A tryptophan on one of the target's strands is the landmark of this site, its broad ring lying between a polar-studded helix and further strands that offer backbone hydrogen bonds. The target is a DUF2442 domain-containing protein from an Acidobacteriota bacterium, and the design was a 90-residue minibinder. All structures and binding changes here were computed by a model, and none was measured in the lab.

Target sequence: MNRDKHFIIAEKFGNRDLAELPKIKNLVLEKRNRRMKFDLSNGVTLIVPADSIQGLQKASDVDLTNIELWDEGLMIYWKRLDVAFQTSSLLLGVFGTKQWMKRMQAGKNLTGPNIIKKQNKKVA

Starting binder: GLEELAEKIDEAFDENTNSPESPPQMAKNATIAFYQTIKDFIEENPEYKDDESVQLAIKVLEEAIEKNAVFNYLELMILRDWVKVILLDL

Predicted complex (target, then binder):
Amino acid sequence: MNRDKHFIIAEKFGNRDLAELPKIKNLVLEKRNRRMKFDLSNGVTLIVPADSIQGLQKASDVDLTNIELWDEGLMIYWKRLDVAFQTSSLLLGVFGTKQWMKRMQAGKNLTGPNIIKKQNKKVA
Amino acid sequence: GLEELAEKIDEAFDENTNSPESPPQMAKNATIAFYQTIKDFIEENPEYKDDESVQLAIKVLEEAIEKNAVFNYLELMILRDWVKVILLDL
């Protein structure tokens, strides 16, 4: 397929995304509680328990910090665990497949402030 | 319609970019998932089998798969958007 006018448009979107989407700049592991602190390019600090992310539950502290940042940090790869996530998904609270997310929500007490009420009214 | 198909392409992107795979393998799997998404859509909606945009999107994806052309997340985002731009005639 020759690169065409549609590709030129898509390449412009991709270059804009590379410039503007939040990127992981750094990961710090808080060892006592196994919380991962992601510093993002947009000024957000995202704190996620390692056990919430599919594939990280049995990881050692060394494995959790042994990362590669792909595409300037649009994606993080835990190389010893063979686990990759897009940064924008982590920001949205997407920590695995749909099945994983359903299982984690069912197993986690949904006790965050007001989240349960909103989910019960608006999520089928 | 083709807006629904474009949404399914976004879903395939998300399902295949948050998984326990290396970035190159993930990009390959997602590219195949885009292709299968369109094939499944045609099976469920046969009136789109000969749609010019759908056929062009299929050709783009077949070439990407054959040449193993998508290696990283940025290239995958561009491929996703290329398919969507074709489908939505943007």

Target residues are always labelled as such; all others belong to the binder. At the start, helix 4 lay along the target helix bearing H6, F7 and D17. The end of helix 1 and the following loop ran beside target D82 to Q86, while P23 and P24 rested on that tryptophan, target W70.

The first mutant combined N16I and T17S, and its predicted binding improved. Position 16 had no steady contact before or after. Near the end of helix 1, serine kept packing against target Q86, though with less hydrogen bonding than threonine. Meanwhile N18 reached target V94, P20 met target Q54, and E21 paired its backbone with target A84. The loop may have settled better, but neither swap can be credited alone. This became the current lead.

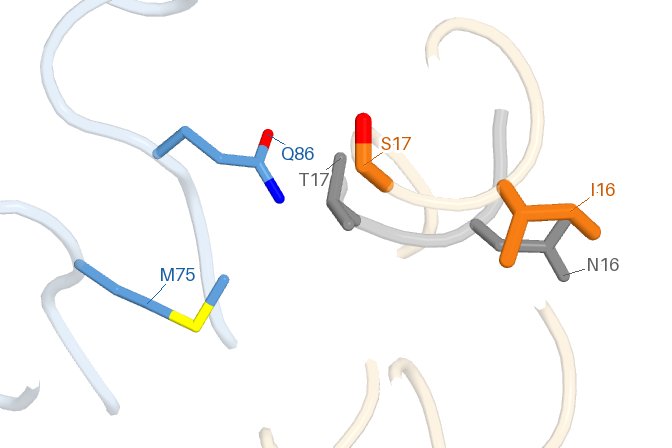
T17S and N16I near target M75 and Q86, with old side chains gray, new ones orange and target residues blue. These views use one predicted model apiece and draw its polar contacts as dashes; the discussion ignores those that don't recur across predictions.

With S22E, predicted affinity fell far below that of the current lead. The small loop serine had packed against target Y77, whereas glutamate only grazed target Y77 and D82. The binder shifted, and the contacts of N18 and P20 with target V94 and Q54 disappeared. A longer, negative side chain probably fitted poorly beside an aspartate.

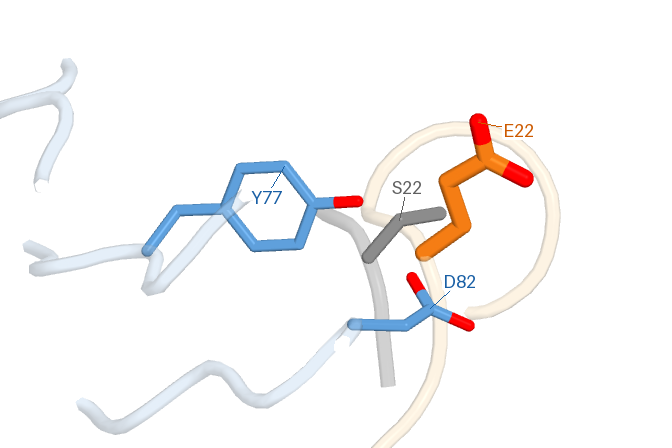
S22E beside target Y77 and D82.

The short version for S17F, P23A, A64G and V85S together was likely much worse binding. P23, at the start of helix 2, had nestled among target W70, M75, Y77 and A84, and alanine gave up that packing. F17 lay against target M75 and Q86, S85 hydrogen-bonded to target H6 but left target I9, and G64 had no steady contact. Losing proline's fit against aromatic rings is a plausible cause, though it was not isolated.

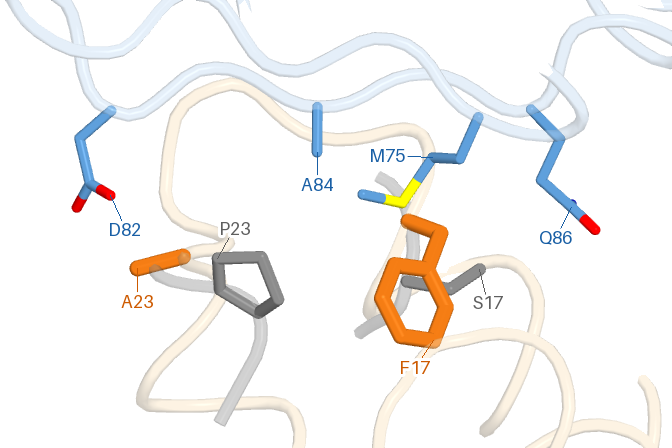
P23A and S17F near target M75, D82, A84 and Q86, with the old binder laid onto the new pose.

E63I and N72F, placed in the current lead, shifted predicted binding very unfavorably. E63 in helix 3 had touched target M1, and N72, just before helix 4, had packed against target W70 and D71. The mutant could not be placed reliably, so its contacts are unknown. Phenylalanine may have been too bulky for that corner.

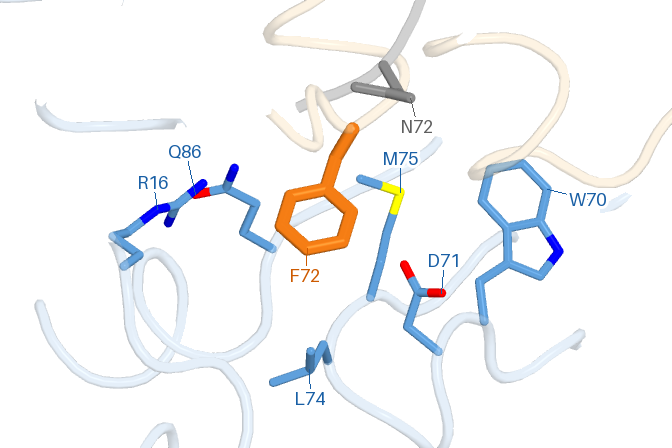
N72F with target R16, W70, D71, L74, M75 and Q86.

Next to the current lead, the mutant carrying E15W, P20S, M26K and I78H was predicted to bind far worse. E15 had been peripheral, but P20 had packed against target Q54, V83 and F85, M26 against target M75, and I78 against target F7 and A10. No trustworthy complex emerged. Putting polar groups into several largely nonpolar contacts may have been too costly.

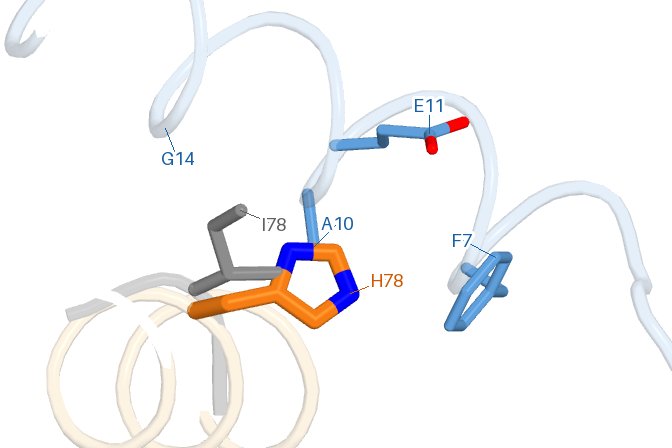
I78H with target F7, A10, E11 and G14.

The W82F mutant, set against the current lead, was a weaker binder in the prediction. In helix 4, tryptophan had packed against target M1, H6 and F7 and hydrogen-bonded to target D4. Phenylalanine kept target H6 and F7 but has no ring NH to donate. Target R3 now lay against it and close to the binder's positive K59. A purely nonpolar ring perhaps suited these charged surroundings less well.

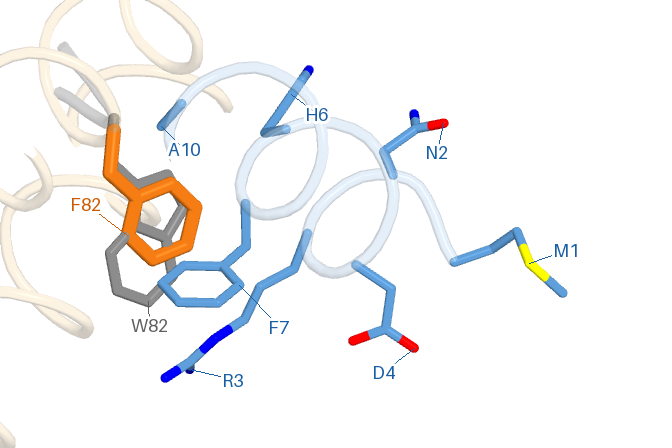
W82F with target M1, N2, R3, D4, H6, F7 and A10.

Next came A64E, N72D, L74I and M77E, and predicted binding worsened greatly. A64 had only brushed target M1, but N72 and L74 had both touched target D71, and M77 had rested on target D17. Without a dependable model of the mutant, the cause is uncertain. Still, the swaps put acids where they would face target aspartates, so repulsion is a reasonable suspicion.

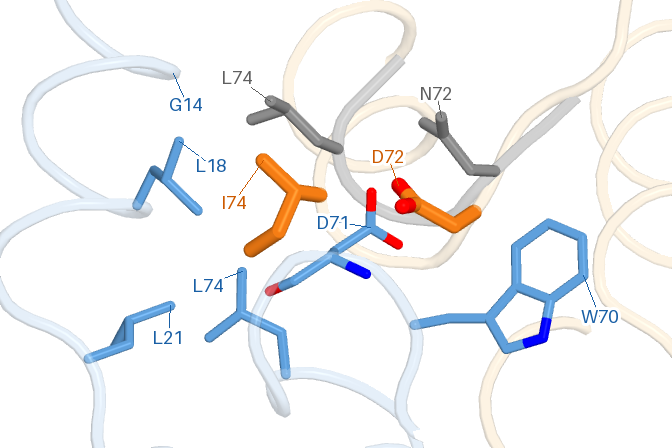
L74I and N72D near target G14, L18, L21, W70, D71 and L74, with the mutant laid onto the earlier design's pose.

For E15R, S22V, L56Q and L74H, computed affinity was sharply diminished. H74 kept leucine's packing on target G14 and L18 and hydrogen-bonded to target N15, but left target D71. Q56 bonded to target H6, and R15 found no steady partner. V22 lost target Y77, while P23 and P24 slipped off target Y77 and W70, respectively. The new hydrogen bonds apparently did not repay the disturbed packing.

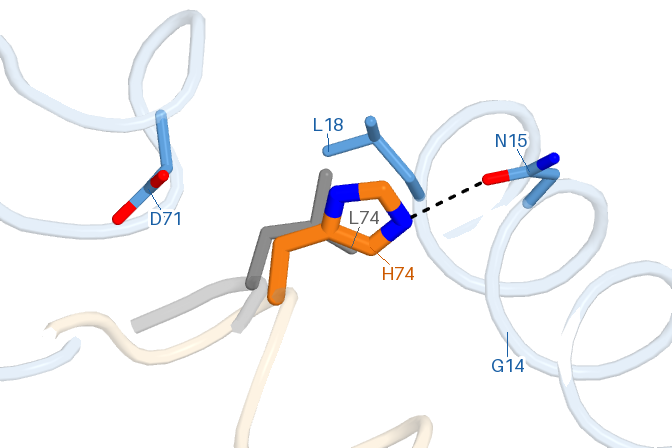
L74H with target G14, N15, L18 and D71.

I86V, in short, meant likely much worse binding. Both side chains packed against target H6 near the end of helix 4, and valine is only one carbon smaller. Farther away, P24 lost target W70 and N72 lost target D71, although R80 gained a salt bridge to target D17. The local contacts do not explain so large a drop.

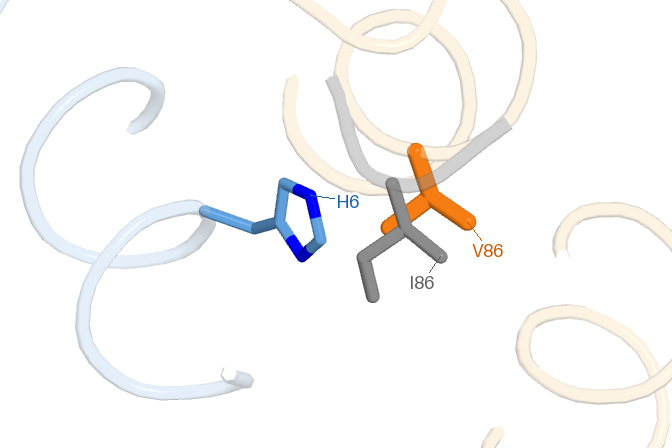
I86V against target H6.

Introducing N18M and E63L shifted predicted binding unfavorably. Methionine preserved the packing on target V94 but could not reproduce asparagine's hydrogen bond to target S89. L63 lost the contact with target M1. Position 18 may benefit from a polar tip, although the two losses cannot be separated.

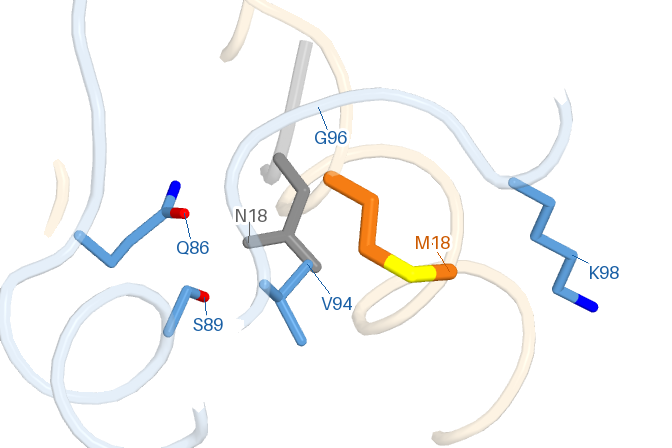
N18M with target Q86, S89, V94, G96 and K98.

Compared with the current lead, the M77R mutant was predicted to bind better. Methionine in helix 4 had simply rested against target D17, whereas arginine formed a salt bridge with it. Arginine offers a similarly long, flexible stalk with a positive end, and that charge pairing probably explains the gain. This mutant became the current lead.

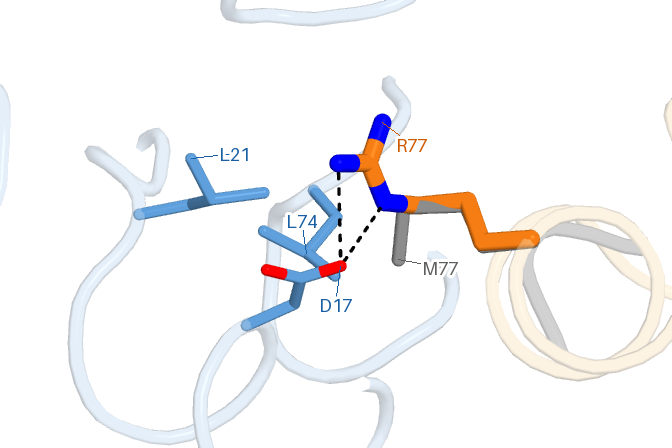
M77R with target D17, L21 and L74.

The mutant with E21I, M26A, I78V and L90V was a far weaker binder by prediction. Positions 21 and 90 stayed at the margin of the interface. A26, however, no longer reached target M75, and V78 kept only target A10, where isoleucine had also covered target F7 and G14. Shortening both side chains probably loosened the fit.

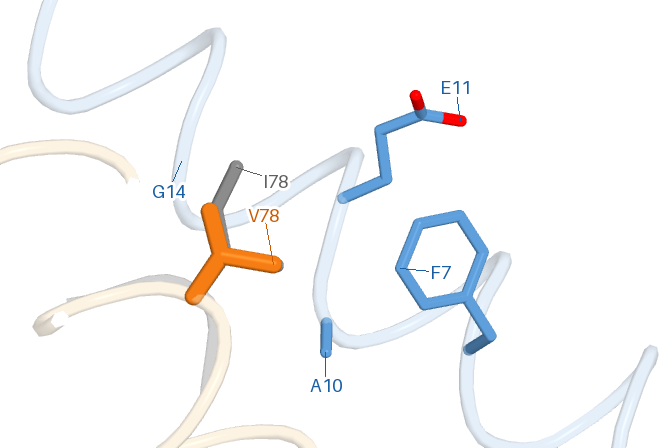
I78V with target F7, A10, E11 and G14.

When S19T, P20S, W82E and D89G were tried together, predicted binding held about level. E82 still packed against target H6 and F7 and added a salt bridge to target R3. S20 touched target V83 instead of target Q54 and F85, while positions 19 and 89 made little or no contact. Gains and losses may have cancelled, but neither P20 nor W82 was indispensable in this combination. The current lead was kept.

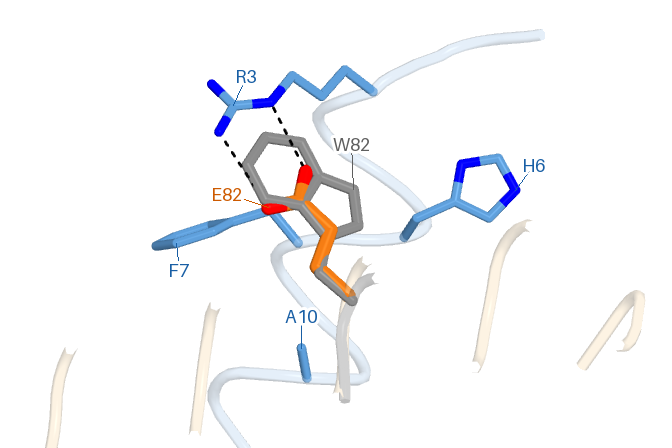
W82E with target R3, H6, F7 and A10.

With E21F and L74F, predicted affinity dropped far below the current lead's. F21 made a backbone hydrogen bond to target D82. F74 kept leucine's partners, also reached target N15, and bonded through its backbone to target D71, but nearby N72 lost target W70. The larger ring may have displaced that corner, though these contacts account poorly for the size of the loss.

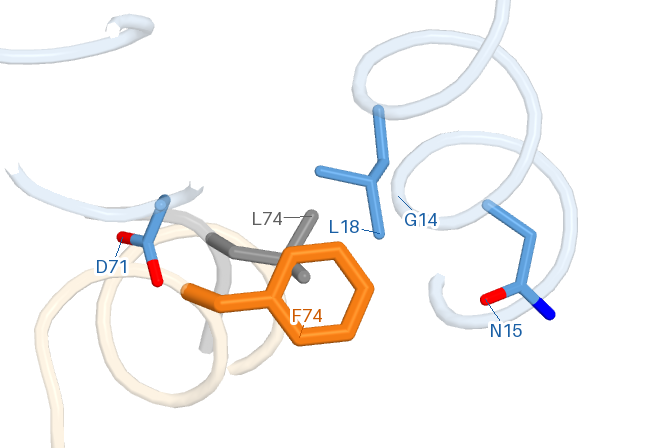
L74F with target G14, N15, L18 and D71.

The short version for E21Q, P24A, Y73L and D89N was likely better binding. Q21 paired its backbone with target A84, and removing a negative charge near target D82 may have helped. L73 kept tyrosine's packing on target L74, M75 and Q86 and its backbone bond to target D71, giving up the hydrogen bond to target Q86. A24 left target W70, N89 had no steady contact, and F13 now packed on target Q86. No swap was isolated, and all four passed into the current lead.

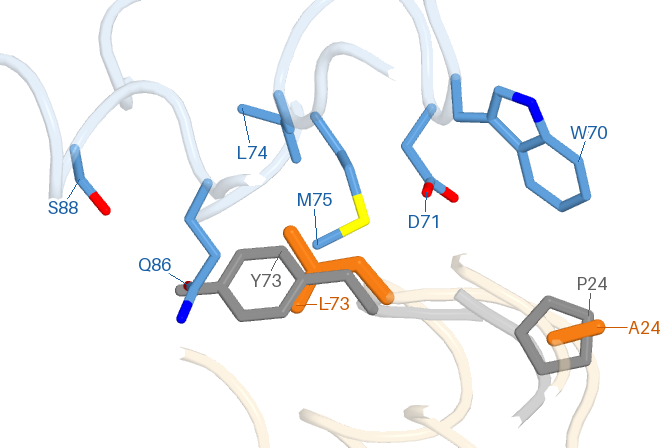
Y73L and P24A with target W70, D71, L74, M75, Q86 and S88.

F13Y and P20R, placed in the current lead, moved predicted binding strongly in the unfavorable direction. Y13 in helix 1 added a hydrogen bond to target Q86, but R20 only skimmed the surface where proline had packed against target Q54 and V83. The backbone bonds from N18 to target T97 and from Q21 to target A84 vanished. The long arginine may have unseated the loop.

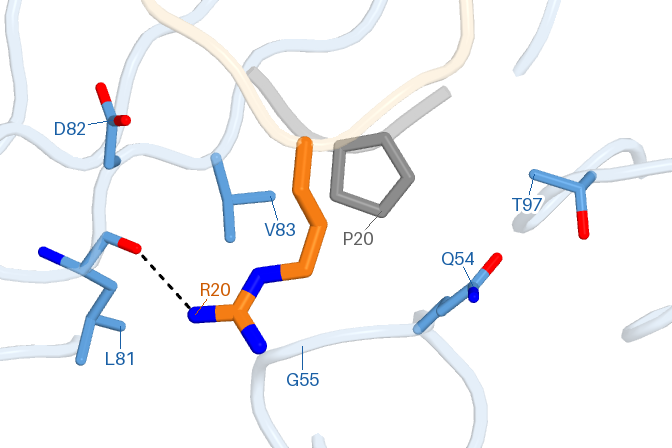
P20R with target Q54, G55, L81, D82, V83 and T97.

Beside the current lead, the mutant with N18H and I78T was expected to bind worse. Histidine preserved asparagine's contacts with target S89, V94 and T97. Threonine kept target F7 and A10 but lost target E11 and G14. The contacts therefore point toward the smaller, more polar residue at 78, without proving it responsible.

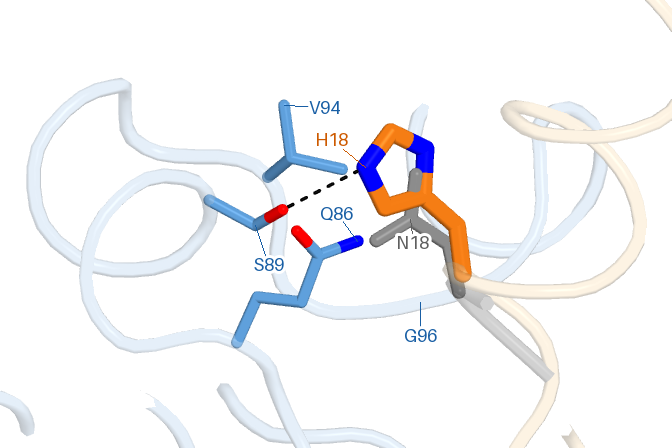
N18H with target Q86, S89, V94 and G96.

The L74D mutant, set against the current lead, was a much weaker binder in the model. Leucine had packed on target G14 and L18, with its backbone bonded to target D71. Aspartate lost these contacts, lay against target W70, and brought a negative charge close to target D71. Lost nonpolar packing and repulsion probably acted together.

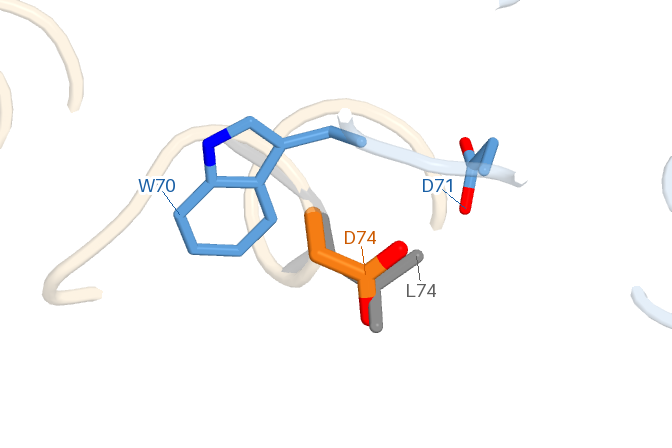
L74D near target W70 and D71, with the old binder laid onto the new pose.

For N18F, P20K, L74N and W82Q, predicted binding worsened severely. The original residues had held separate parts of the site: N18 at target S89 and V94, P20 at target Q54 and V83, L74 at target G14 and L18, and W82 at target D4, H6 and F7. No convincing arrangement was found for the mutant, so the loss cannot be assigned to any one swap.

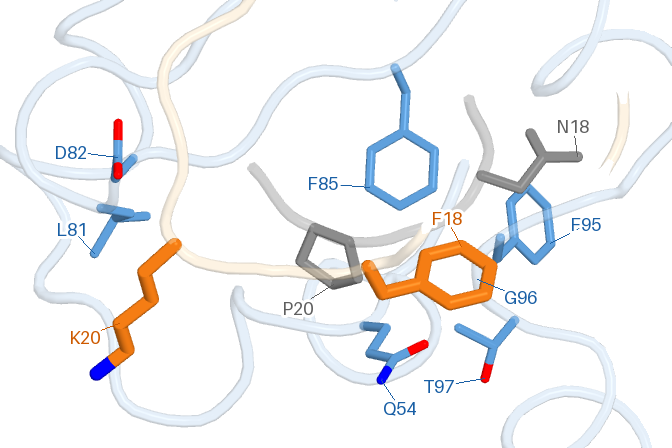
N18F and P20K near target Q54, L81, D82, F85, F95, G96 and T97, with the mutant laid onto the earlier design's pose.

The best design overall carried N16I, T17S, E21Q, P24A, Y73L, M77R and D89N. Its interface was modelled confidently, and its predicted binding was far better than that of the starting binder.

Final binder: GLEELAEKIDEAFDEISNSPQSPAQMAKNATIAFYQTIKDFIEENPEYKDDESVQLAIKVLEEAIEKNAVFNLLELRILRDWVKVILLNL

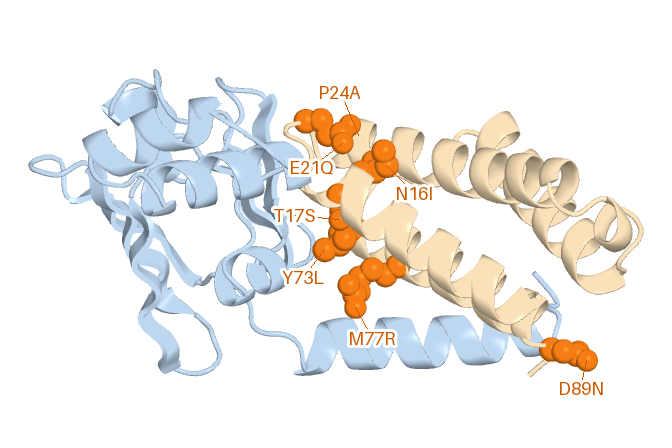
The whole final complex, with the target pale blue, the binder pale orange and side chains that differ from the start as orange spheres.

The predictions favored a binder whose helix 4 fitted closely against the target helix. That meant leucine at 74 over target G14 and L18, isoleucine at 78 over target F7 and A10, and V85 and I86 against target H6. Arginine at 77, paired with target D17, was the clearest single gain. Position 82 did better with tryptophan than phenylalanine, and accepted glutamate in one combination.

Along the strands, the predictions favored small serine at 22 beside target Y77, proline at 23 against target W70, and nonpolar M26 and L73 on target M75. N72 sat against target W70 and D71, N18 supplied a polar tip for target S89, and Q21 paired its backbone with target A84, though these preferences rest on combined swaps. They argued against acids near target D17, D71 or D82, long positive side chains at 20, and trimming the nonpolar residues at 78 and 86. Extra hydrogen bonds did not rescue predicted binding when the surrounding packing came loose.